# An antibody Fv against an ArnR1-like winged helix-turn-helix domain

The binder covered a largely helical surface on an ArnR1-like winged helix-turn-helix domain-containing protein from a Hadesarchaea archaeon. That surface combined exposed tryptophans with basic, acidic and hydrophobic side chains. All structures and outcomes here came from computational prediction, and none was confirmed by experiment.

Target sequence: MGITEDIQWLKSDEGSLLTIFAIIAKSGPCSLRQIKMSYSKNGDWWPVKLYVKMLEEKKIVEEREGEYSLTEYGKKILETIKATEDLTAL

Starting Fv: VH: EVQLVESGGGLVQPGGSLRLSCAASGFTIDDDAMHWVRQAPGKGLEWVASIYTEMGSTSYADSVKGRFTISADTSKNTAYLQMNSLRAEDTAVYYCARLDVDIDTSRGGTPTLNSYWGQGTLVTVSS VL: DIQMTQSPSSLSASVGDRVTITCRASQSISSILAWYQQKPGKAPKLLIYSASRLASGVPSRFSGSRSGTDFTLTISSLQPEDFATYYCQQYRTRRWTFGQGTKVEIK

Predicted complex (target, then binder):
């Protein structure tokens, strides 16, 4: 139903959402500060809060006491990407 | 309600100093960035400095680096801009600003980005 | 730094006109671009973020678009309250940069 569209949405805008998704997949549960630090080595983390909240709205990630992790739907997205993509950065 | 209120502007001679304040209410400044943006009379917007209090980092425009210092006092929920060695070209209205994520209830609770600006404080550098 | 080249610097229009303002980034900023409206004596107000998303409370006659490093703000039917100066701004990096502004004046 929406998983293929959500994967394409994650890849949109030069992959910024996909990068944030991958950080949470790898390092979750993680704080917004930890995501910001991982997103940009040069401190270019300005859009991270907005994009994390958009992932949360789509039920791809969830927040508990200031920490973010993948939902069960987010884990399904991750496994689908791994099965169809050879992405070592994930 | 989010509010930002600048203060500390005034008339100063070249080479002088001023400290601007940006008092914040309706949010806590320690969780993301605060910015100073200036606008010379009749001119456009120019970014001056940013502080990311949680991350412990600052950034400055090349035109002010070494002369201006941005800081924050989280206990007072206030950001500051210390301006030293002022020049005529620093004459401007100085705004403090913040970008933050809000919930747009008119669109079913969708996260959105909004900007918050103070009303500005005028700094005039003149002999 | 990333330069934002905005055009035109000014334009005259009538109520009801379609208005288009453009902004070009000197390098890729993804879609991390904002448009602001500023009226005399007031602070800027965010209209558009992420190149094409409306900020809260902004009328739907405002829209934004991106093609590569070229960005467009469109007002589909100009209203009396829309006479103002408009700025684009990249916020892709910590070192924000603004376009030089476009003044929209009543014809």

Numbering runs sequentially along each chain rather than following an antibody scheme. In the starting model, CDR-H2 lay against target Arg33, Met37 and Trp45, while CDR-H3 reached from Trp46 along the helix carrying Lys49, Lys53 and Glu57. CDR-L1 met target Asp13, and CDR-L3 met the loop holding Asp44 and Trp46. Each step was built on the best design so far, the current lead, and compared with it.

## The Trp45 loop and the Asp13 edge

In step 1, heavy-chain Tyr52Ser + light-chain Arg53Lys ranked better and became the current lead. The serine in CDR-H2 still rested against target Trp45, so that contact did not require a large ring. The lysine in CDR-L2 only grazed target Met54, where the arginine had packed. Neither mutation added an obvious contact, and their effects were not separated.

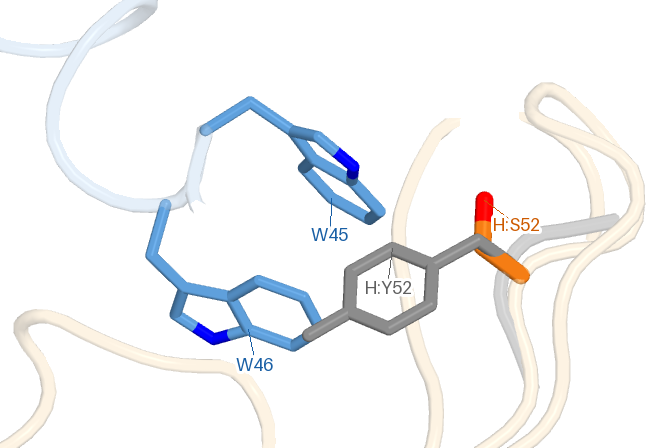
Heavy-chain Tyr52Ser beside target Trp45 and Trp46, with the old side chain in gray, the new one in orange and target residues in blue. These views use one predicted model apiece and draw its polar contacts as dashes; the discussion ignores those that don't recur across predictions.

Step 2, heavy-chain Ser52Leu + light-chain Ser31Tyr, came out far behind in the prediction and was dropped. Ser52 had touched target Trp45, and Ser31 in CDR-L1 had hydrogen-bonded to target Asp13. The mutant could not be placed reliably on the target, so its contacts were unknown. Added bulk at either site may have disturbed the fit.

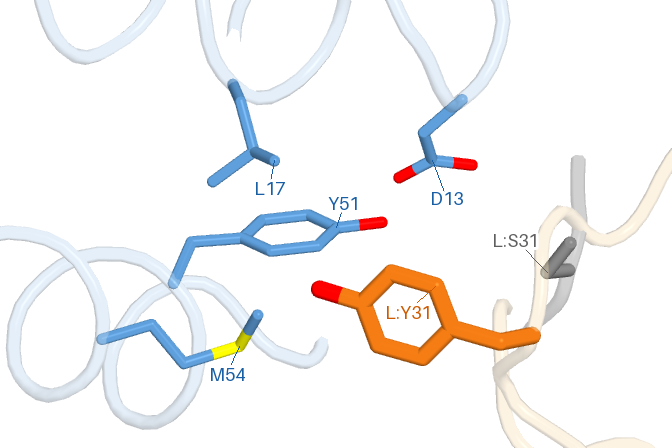
Light-chain Ser31Tyr with target Asp13, Leu17, Tyr51 and Met54.

With light-chain Ser30Gly alone in step 3, predicted affinity decreased sharply, and the serine stayed. It had only brushed target Asp13, Glu14 and Ser16, and glycine brushed just Asp13. Farther off, light-chain Tyr91 lost its packing on target Trp46. A more flexible CDR-L1 might have shifted the light chain, but the faint local contacts did not explain so large a drop.

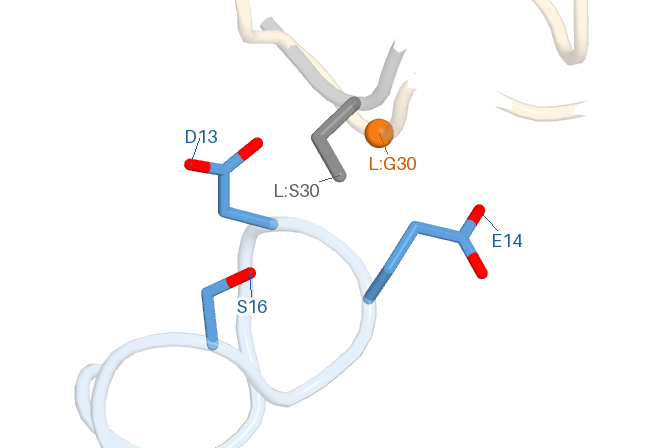
Light-chain Ser30Gly near target Asp13, Glu14 and Ser16.

## The Lys49 helix and the Arg33 patch

Step 4 introduced heavy-chain Pro111Leu, a better predicted binder that took over as the current lead. Proline in CDR-H3 had packed against target Lys53 and Glu57. Leucine kept those contacts, reached target Met54 and formed a backbone hydrogen bond to Glu57. Its longer hydrophobic side chain, and the backbone NH that proline lacks, plausibly suited this helix.

Elsewhere, heavy-chain Ile103 settled against target Lys53 and Glu56, and heavy-chain Asp32 formed a salt bridge with target Lys49. The design gained despite losing hydrogen bonds from heavy-chain Thr110 and light-chain Ser28 and the backbone bond from light-chain Ser31.

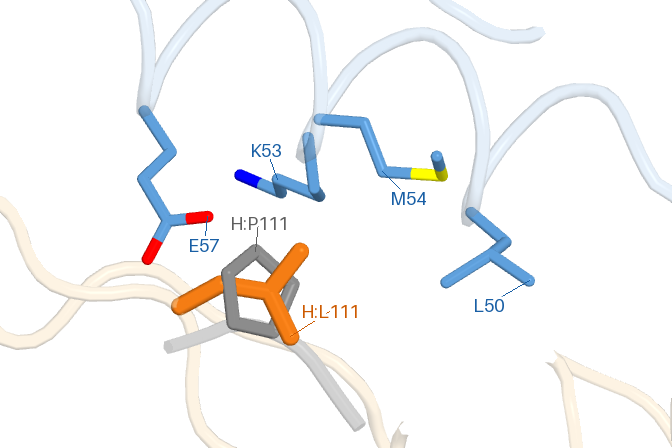
Heavy-chain Pro111Leu with target Leu50, Lys53, Met54 and Glu57.

Heavy-chain Glu54His + light-chain Lys53Arg, in step 5, ranked about the same and was not kept. In CDR-H2, Glu54's salt bridge with target Lys36 gave way to a histidine hydrogen bond with that lysine and a backbone bond to target Arg33. Light-chain Lys53 by now paired with target Glu57, and arginine did likewise. Both mutations apparently exchanged one workable polar contact for another.

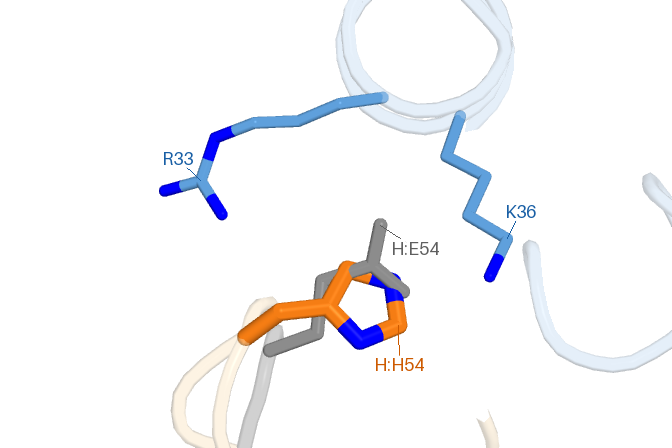
Heavy-chain Glu54His beside target Arg33 and Lys36.

Predicted affinity was essentially unchanged by heavy-chain Met55Phe in step 6, so the current lead stood. The ring packed against target Lys36, Met37 and Trp45, as methionine had. Heavy-chain Ser57 lost contact with Trp45, while heavy-chain Arg98 no longer sat near the like charge of target Lys49. In this setting, either hydrophobic side chain seemed to serve.

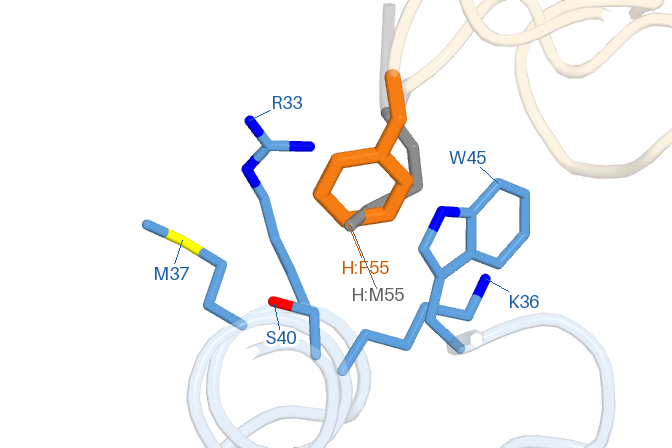
Heavy-chain Met55Phe among target Arg33, Lys36, Met37, Ser40 and Trp45.

Step 7 made heavy-chain Asp32Val, which was less likely to bind, by the model, and was discarded. The CDR-H1 aspartate had formed a salt bridge with target Lys49, whereas valine found no stable partner. Light-chain Ile32 gained packing on target Tyr51 and light-chain Arg92 a salt bridge with target Glu14, but these did not compensate. This suggested that a negative charge opposite Lys49 was useful.

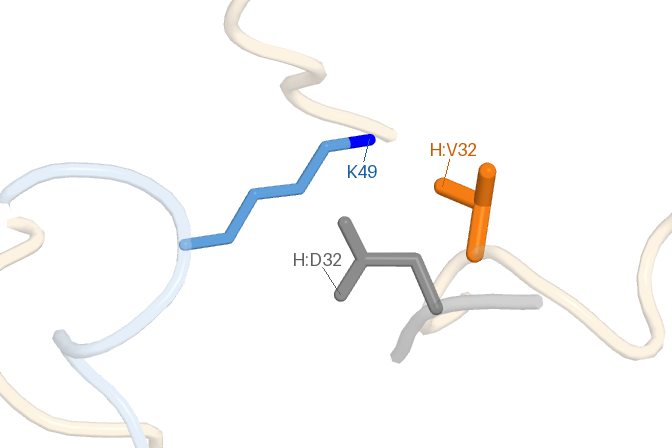
Heavy-chain Asp32Val opposite target Lys49.

## CDR-H2 and CDR-L3 around the tryptophans

Step 8 combined heavy-chain Glu54His + Met55Phe with light-chain Ser30Asn + Arg94Ser. It came out ahead in the prediction, and all four mutations entered the current lead. His54 gave up the salt bridge with target Lys36 to pack against and hydrogen-bond with target Arg33. Phe55 left target Met37, kept Lys36 and Trp45, and reached Leu32, Arg33 and Val48. Asn30 hydrogen-bonded to target Ser12, where serine had only skimmed Asp13.

In CDR-L3, Ser94 replaced arginine's salt bridge to target Asp44 with hydrogen bonds and lay against Trp45 as well as Trp46. Heavy-chain Ala33 and Ser50 also closed on Trp45. Around target Lys49, heavy-chain Asp32 gained packing, Asp100 and Val101 lost their contacts, and Arg98 was no longer close. The Fv seemed to have settled more snugly around the tryptophans. No single mutation could be credited, and His54 and Phe55 had brought no gain in their earlier settings.

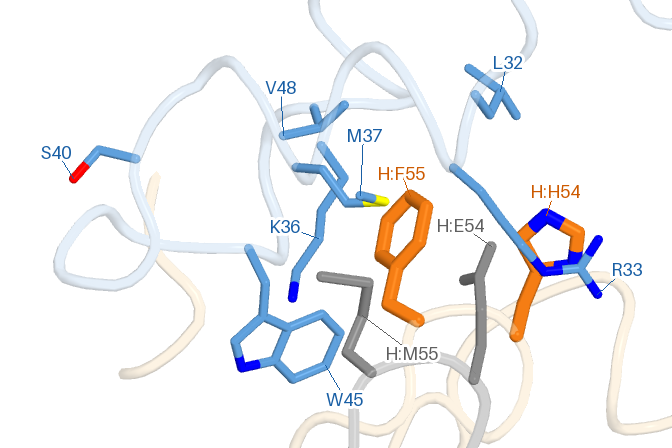
Heavy-chain Met55Phe and Glu54His with target Leu32, Arg33, Lys36, Trp45 and Val48.

In step 9, heavy-chain Ser52Tyr + His54Phe + Val101Ile with light-chain Ser94Gly ranked far worse and was rejected. Tyr52 still touched target Trp45, and Ile101 in CDR-H3 kept valine's packing on target Leu50 and Lys53. Phe54 lay against target Arg33 and Met37 without histidine's hydrogen bonds, and Gly94 made only slight contact with target Asp44 and Trp46. Heavy-chain Ala33 and Ser50 came off Trp45, and Asp32 stopped packing on Lys49. Lost hydrogen bonds and looser packing were plausible causes, though no one mutation could be blamed.

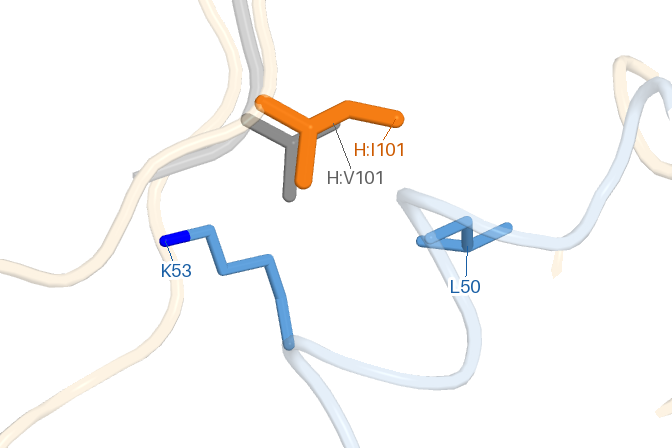
Heavy-chain Val101Ile against target Leu50 and Lys53.

## The rim near Asp13 and Glu57

Heavy-chain Thr58Ile + light-chain Asn30Gly finished level in the prediction in step 10 and was not adopted. Position 58 in CDR-H2 was at the fringe of target Trp45 with either side chain. Glycine gave up Asn30's hydrogen bond to target Ser12 and only grazed Asp13. Glycine here had been costly in step 3, so its effect apparently depended on the rest of the design.

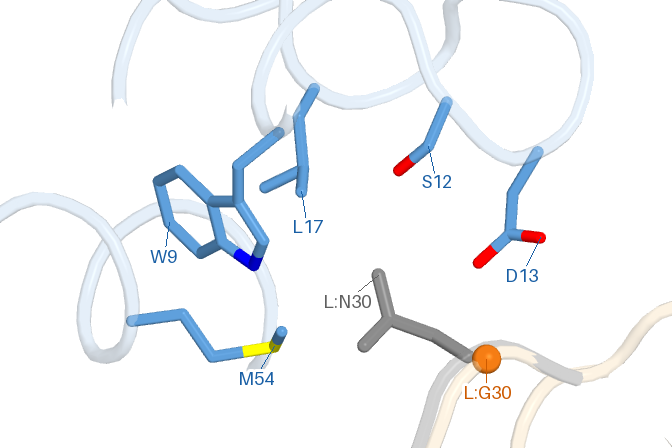
Light-chain Asn30Gly near target Trp9, Ser12, Asp13, Leu17 and Met54.

Step 11, light-chain Ile29Val + Lys53Arg, was an equally good predicted binder, leaving the current lead in place. Valine in CDR-L1 had the same marginal contact with target Asp13 as isoleucine, and arginine preserved the salt bridge with target Glu57. Both mutations conserved the local chemistry.

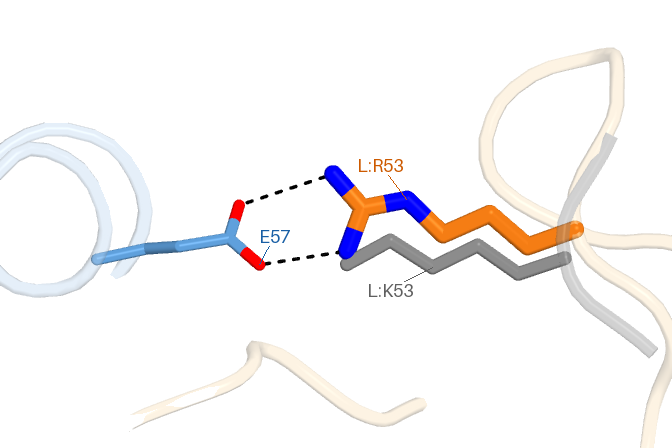
Light-chain Lys53Arg beside target Glu57.

For heavy-chain Asn114Ser + light-chain Lys53Arg in step 12, predicted affinity held steady, and neither was carried forward. Position 114 in CDR-H3 had no lasting target contact before or after, and arginine again took over lysine's pairing with target Glu57. Light-chain Asn30 lost its hydrogen bond to target Ser12, another sign that this bond was dispensable.

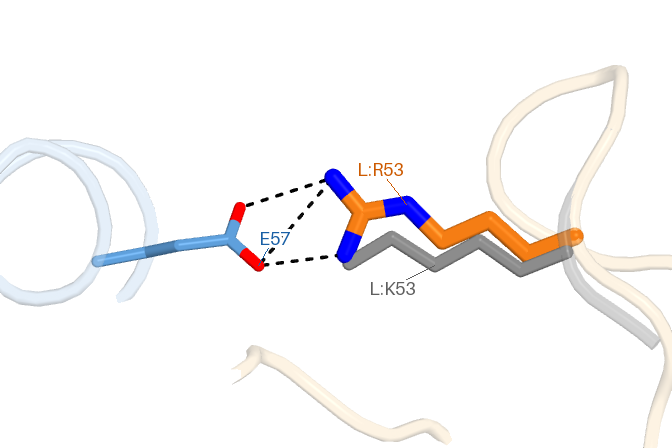
Light-chain Lys53Arg with target Glu57.

## The tryptophan loop and its flanks

Step 13, heavy-chain Ser59Glu + light-chain Arg92Leu, was much less likely to bind, by the model, and was set aside. Ser59 in CDR-H2 had hydrogen-bonded to target Trp45, while glutamate made no consistent contact. Arg92 in CDR-L3 had packed and formed a salt bridge with target Asp13 and hydrogen-bonded to Tyr51. Leucine could only pack on Tyr51.

Heavy-chain Asp32, Ser50 and His54 also lost contacts. A salt bridge from heavy-chain Asp100 to target Lys49 and a backbone bond from light-chain Thr93 to target Trp46 did not offset the losses. Both mutations removed polar contacts, so either could have contributed.

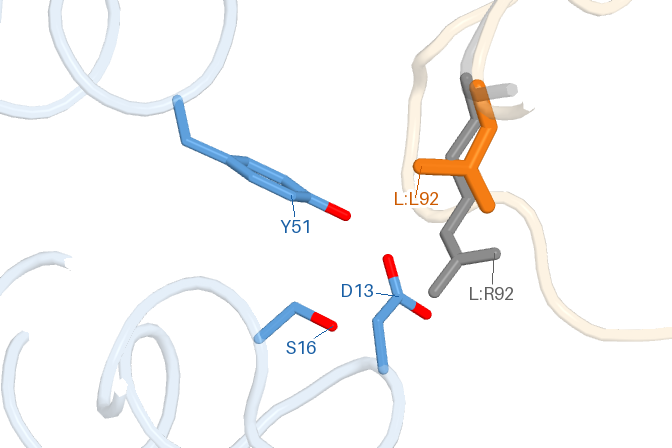
Light-chain Arg92Leu with target Asp13, Ser16 and Tyr51.

In step 14, heavy-chain His35Leu + Ile103Tyr fell far behind in the prediction and was dropped. His35 in CDR-H1 had packed on target Trp46, which leucine did not reliably reach. Tyr103 in CDR-H3 kept target Glu56 and Glu57 and added a hydrogen bond to Lys59, but lost isoleucine's contact with Lys53.

Heavy-chain Leu99 and light-chain Ser94 also came off Trp46, and heavy-chain Phe55 left target Val48, although heavy-chain Val101 moved onto Trp46 and Ser94 bonded to Trp45. Disrupted packing around Trp46 was a plausible cause, but the mutations were not tested separately.

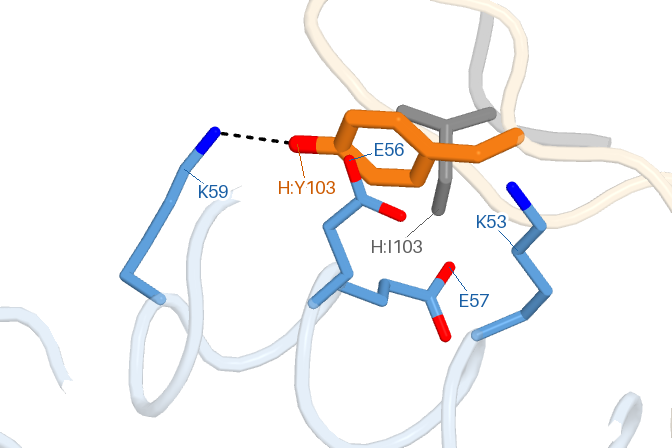
Heavy-chain Ile103Tyr with target Lys53, Glu56, Glu57 and Lys59.

Heavy-chain Ser59Asp alone made a poorer predicted binder in step 15, and serine was retained. Like glutamate before it, aspartate lost the hydrogen bond to target Trp45 and found no replacement. Heavy-chain Ser57's bond to target Lys36 and Asp32's packing on target Lys49 also disappeared. A small neutral hydroxyl appeared to suit this spot better than a carboxylate.

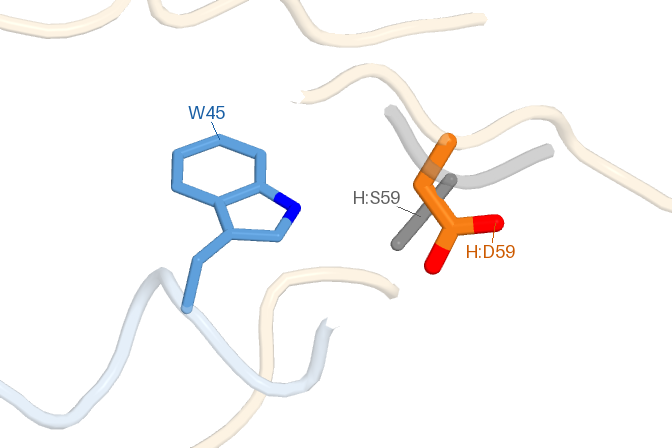
Heavy-chain Ser59Asp beside target Trp45.

## Around Arg33 and Lys59

With heavy-chain Asp30Gly + Phe55Leu + Asp100Ser and light-chain Ile29Ala in step 16, predicted affinity decreased steeply, and the current lead was kept. Gly30 in CDR-H1 lost aspartate's salt bridge with target Arg33. Leu55 packed only on target Leu32, with a backbone bond to Lys36, in place of the ring's broad coverage. Position 100 stayed out of steady contact, and Ala29 lost a faint touch on target Asp13.

Heavy-chain His54 also loosened its hold on Arg33, and Asp32 stopped packing on target Lys49. The losses clustered at Arg33, suggesting that this patch mattered, without singling out a mutation.

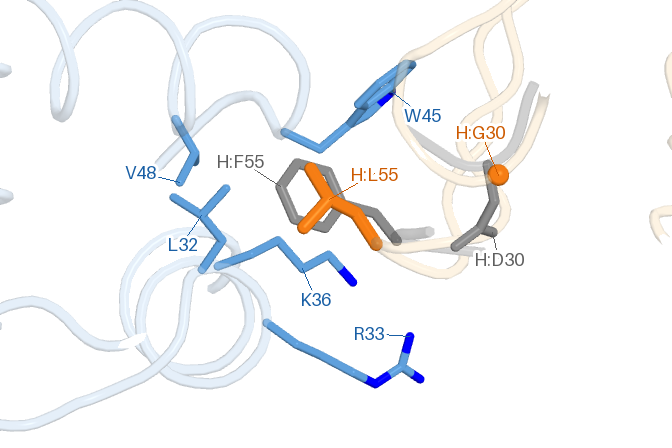
Heavy-chain Phe55Leu and Asp30Gly with target Leu32, Arg33, Lys36, Trp45 and Val48.

Step 17, heavy-chain Gly108Trp + light-chain Thr93Gln, ranked much worse and was not kept. Tryptophan retained glycine's backbone hydrogen bond to target Lys59, and glutamine in CDR-L3 skimmed target Asp44 and Trp46 as threonine had. The contacts did not explain the drop. CDR-H3 may have needed a backbone shape that glycine adopts more easily.

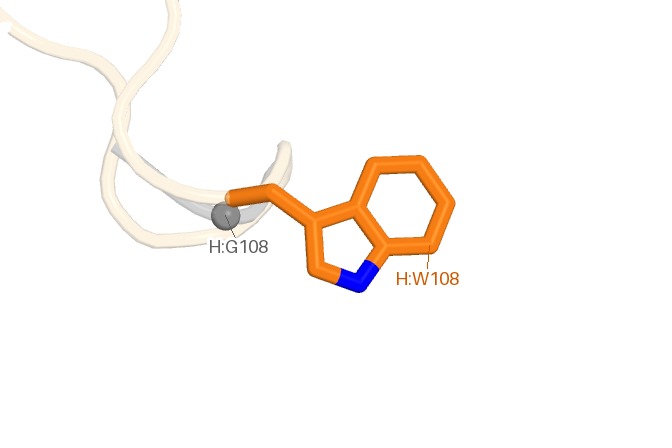
Heavy-chain Gly108Trp, with no target residue close enough to be drawn.

## What the predictions favored on this target

The best design overall came from step 8 and ranked far better than the start, with a confidently predicted interface. It carried heavy-chain Tyr52Ser + Glu54His + Met55Phe + Pro111Leu and light-chain Ser30Asn + Arg53Lys + Arg94Ser.

Final Fv: VH: EVQLVESGGGLVQPGGSLRLSCAASGFTIDDDAMHWVRQAPGKGLEWVASISTHFGSTSYADSVKGRFTISADTSKNTAYLQMNSLRAEDTAVYYCARLDVDIDTSRGGTLTLNSYWGQGTLVTVSS VL: DIQMTQSPSSLSASVGDRVTITCRASQSINSILAWYQQKPGKAPKLLIYSASKLASGVPSRFSGSRSGTDFTLTISSLQPEDFATYYCQQYRTSRWTFGQGTKVEIK

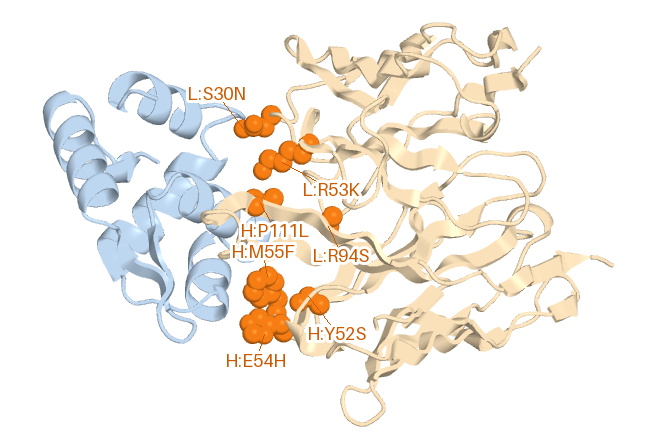
The final complex, with the target in pale blue, the binder in pale orange and side chains that differ from the start as orange spheres.

The predictions favored a close fit around target Trp45 and Trp46. Small residues lined this site (heavy-chain Ala33, Ser50, Ser52, Ser57 and Ser59, and light-chain Ser94), while heavy-chain His35 and Leu99 and light-chain Trp96 packed on Trp46. Along the following helix, they favored aliphatic side chains at heavy-chain 101, 103 and 111, with Leu111 the one gain traced to a single mutation.

Around that core, the favored design met charge with opposite charge: heavy-chain Asp32 with target Lys49, heavy-chain Asp30 with target Arg33, light-chain Arg92 with target Asp13, and light-chain Lys53 with target Glu57, where arginine appeared equivalent. Heavy-chain His54 and Phe55 added hydrogen bonding and broad hydrophobic cover at Arg33.

The clearest things to avoid, by the model, were replacing heavy-chain Asp32 with a hydrophobic residue and placing an acid at heavy-chain 59. Glycine at light-chain 30 was risky, depending on context. Combinations that enlarged heavy-chain Ser52 or Gly108, removed heavy-chain His35 or light-chain Arg92, or stripped contacts from target Arg33 were also strongly disfavored, though their individual mutations were never isolated.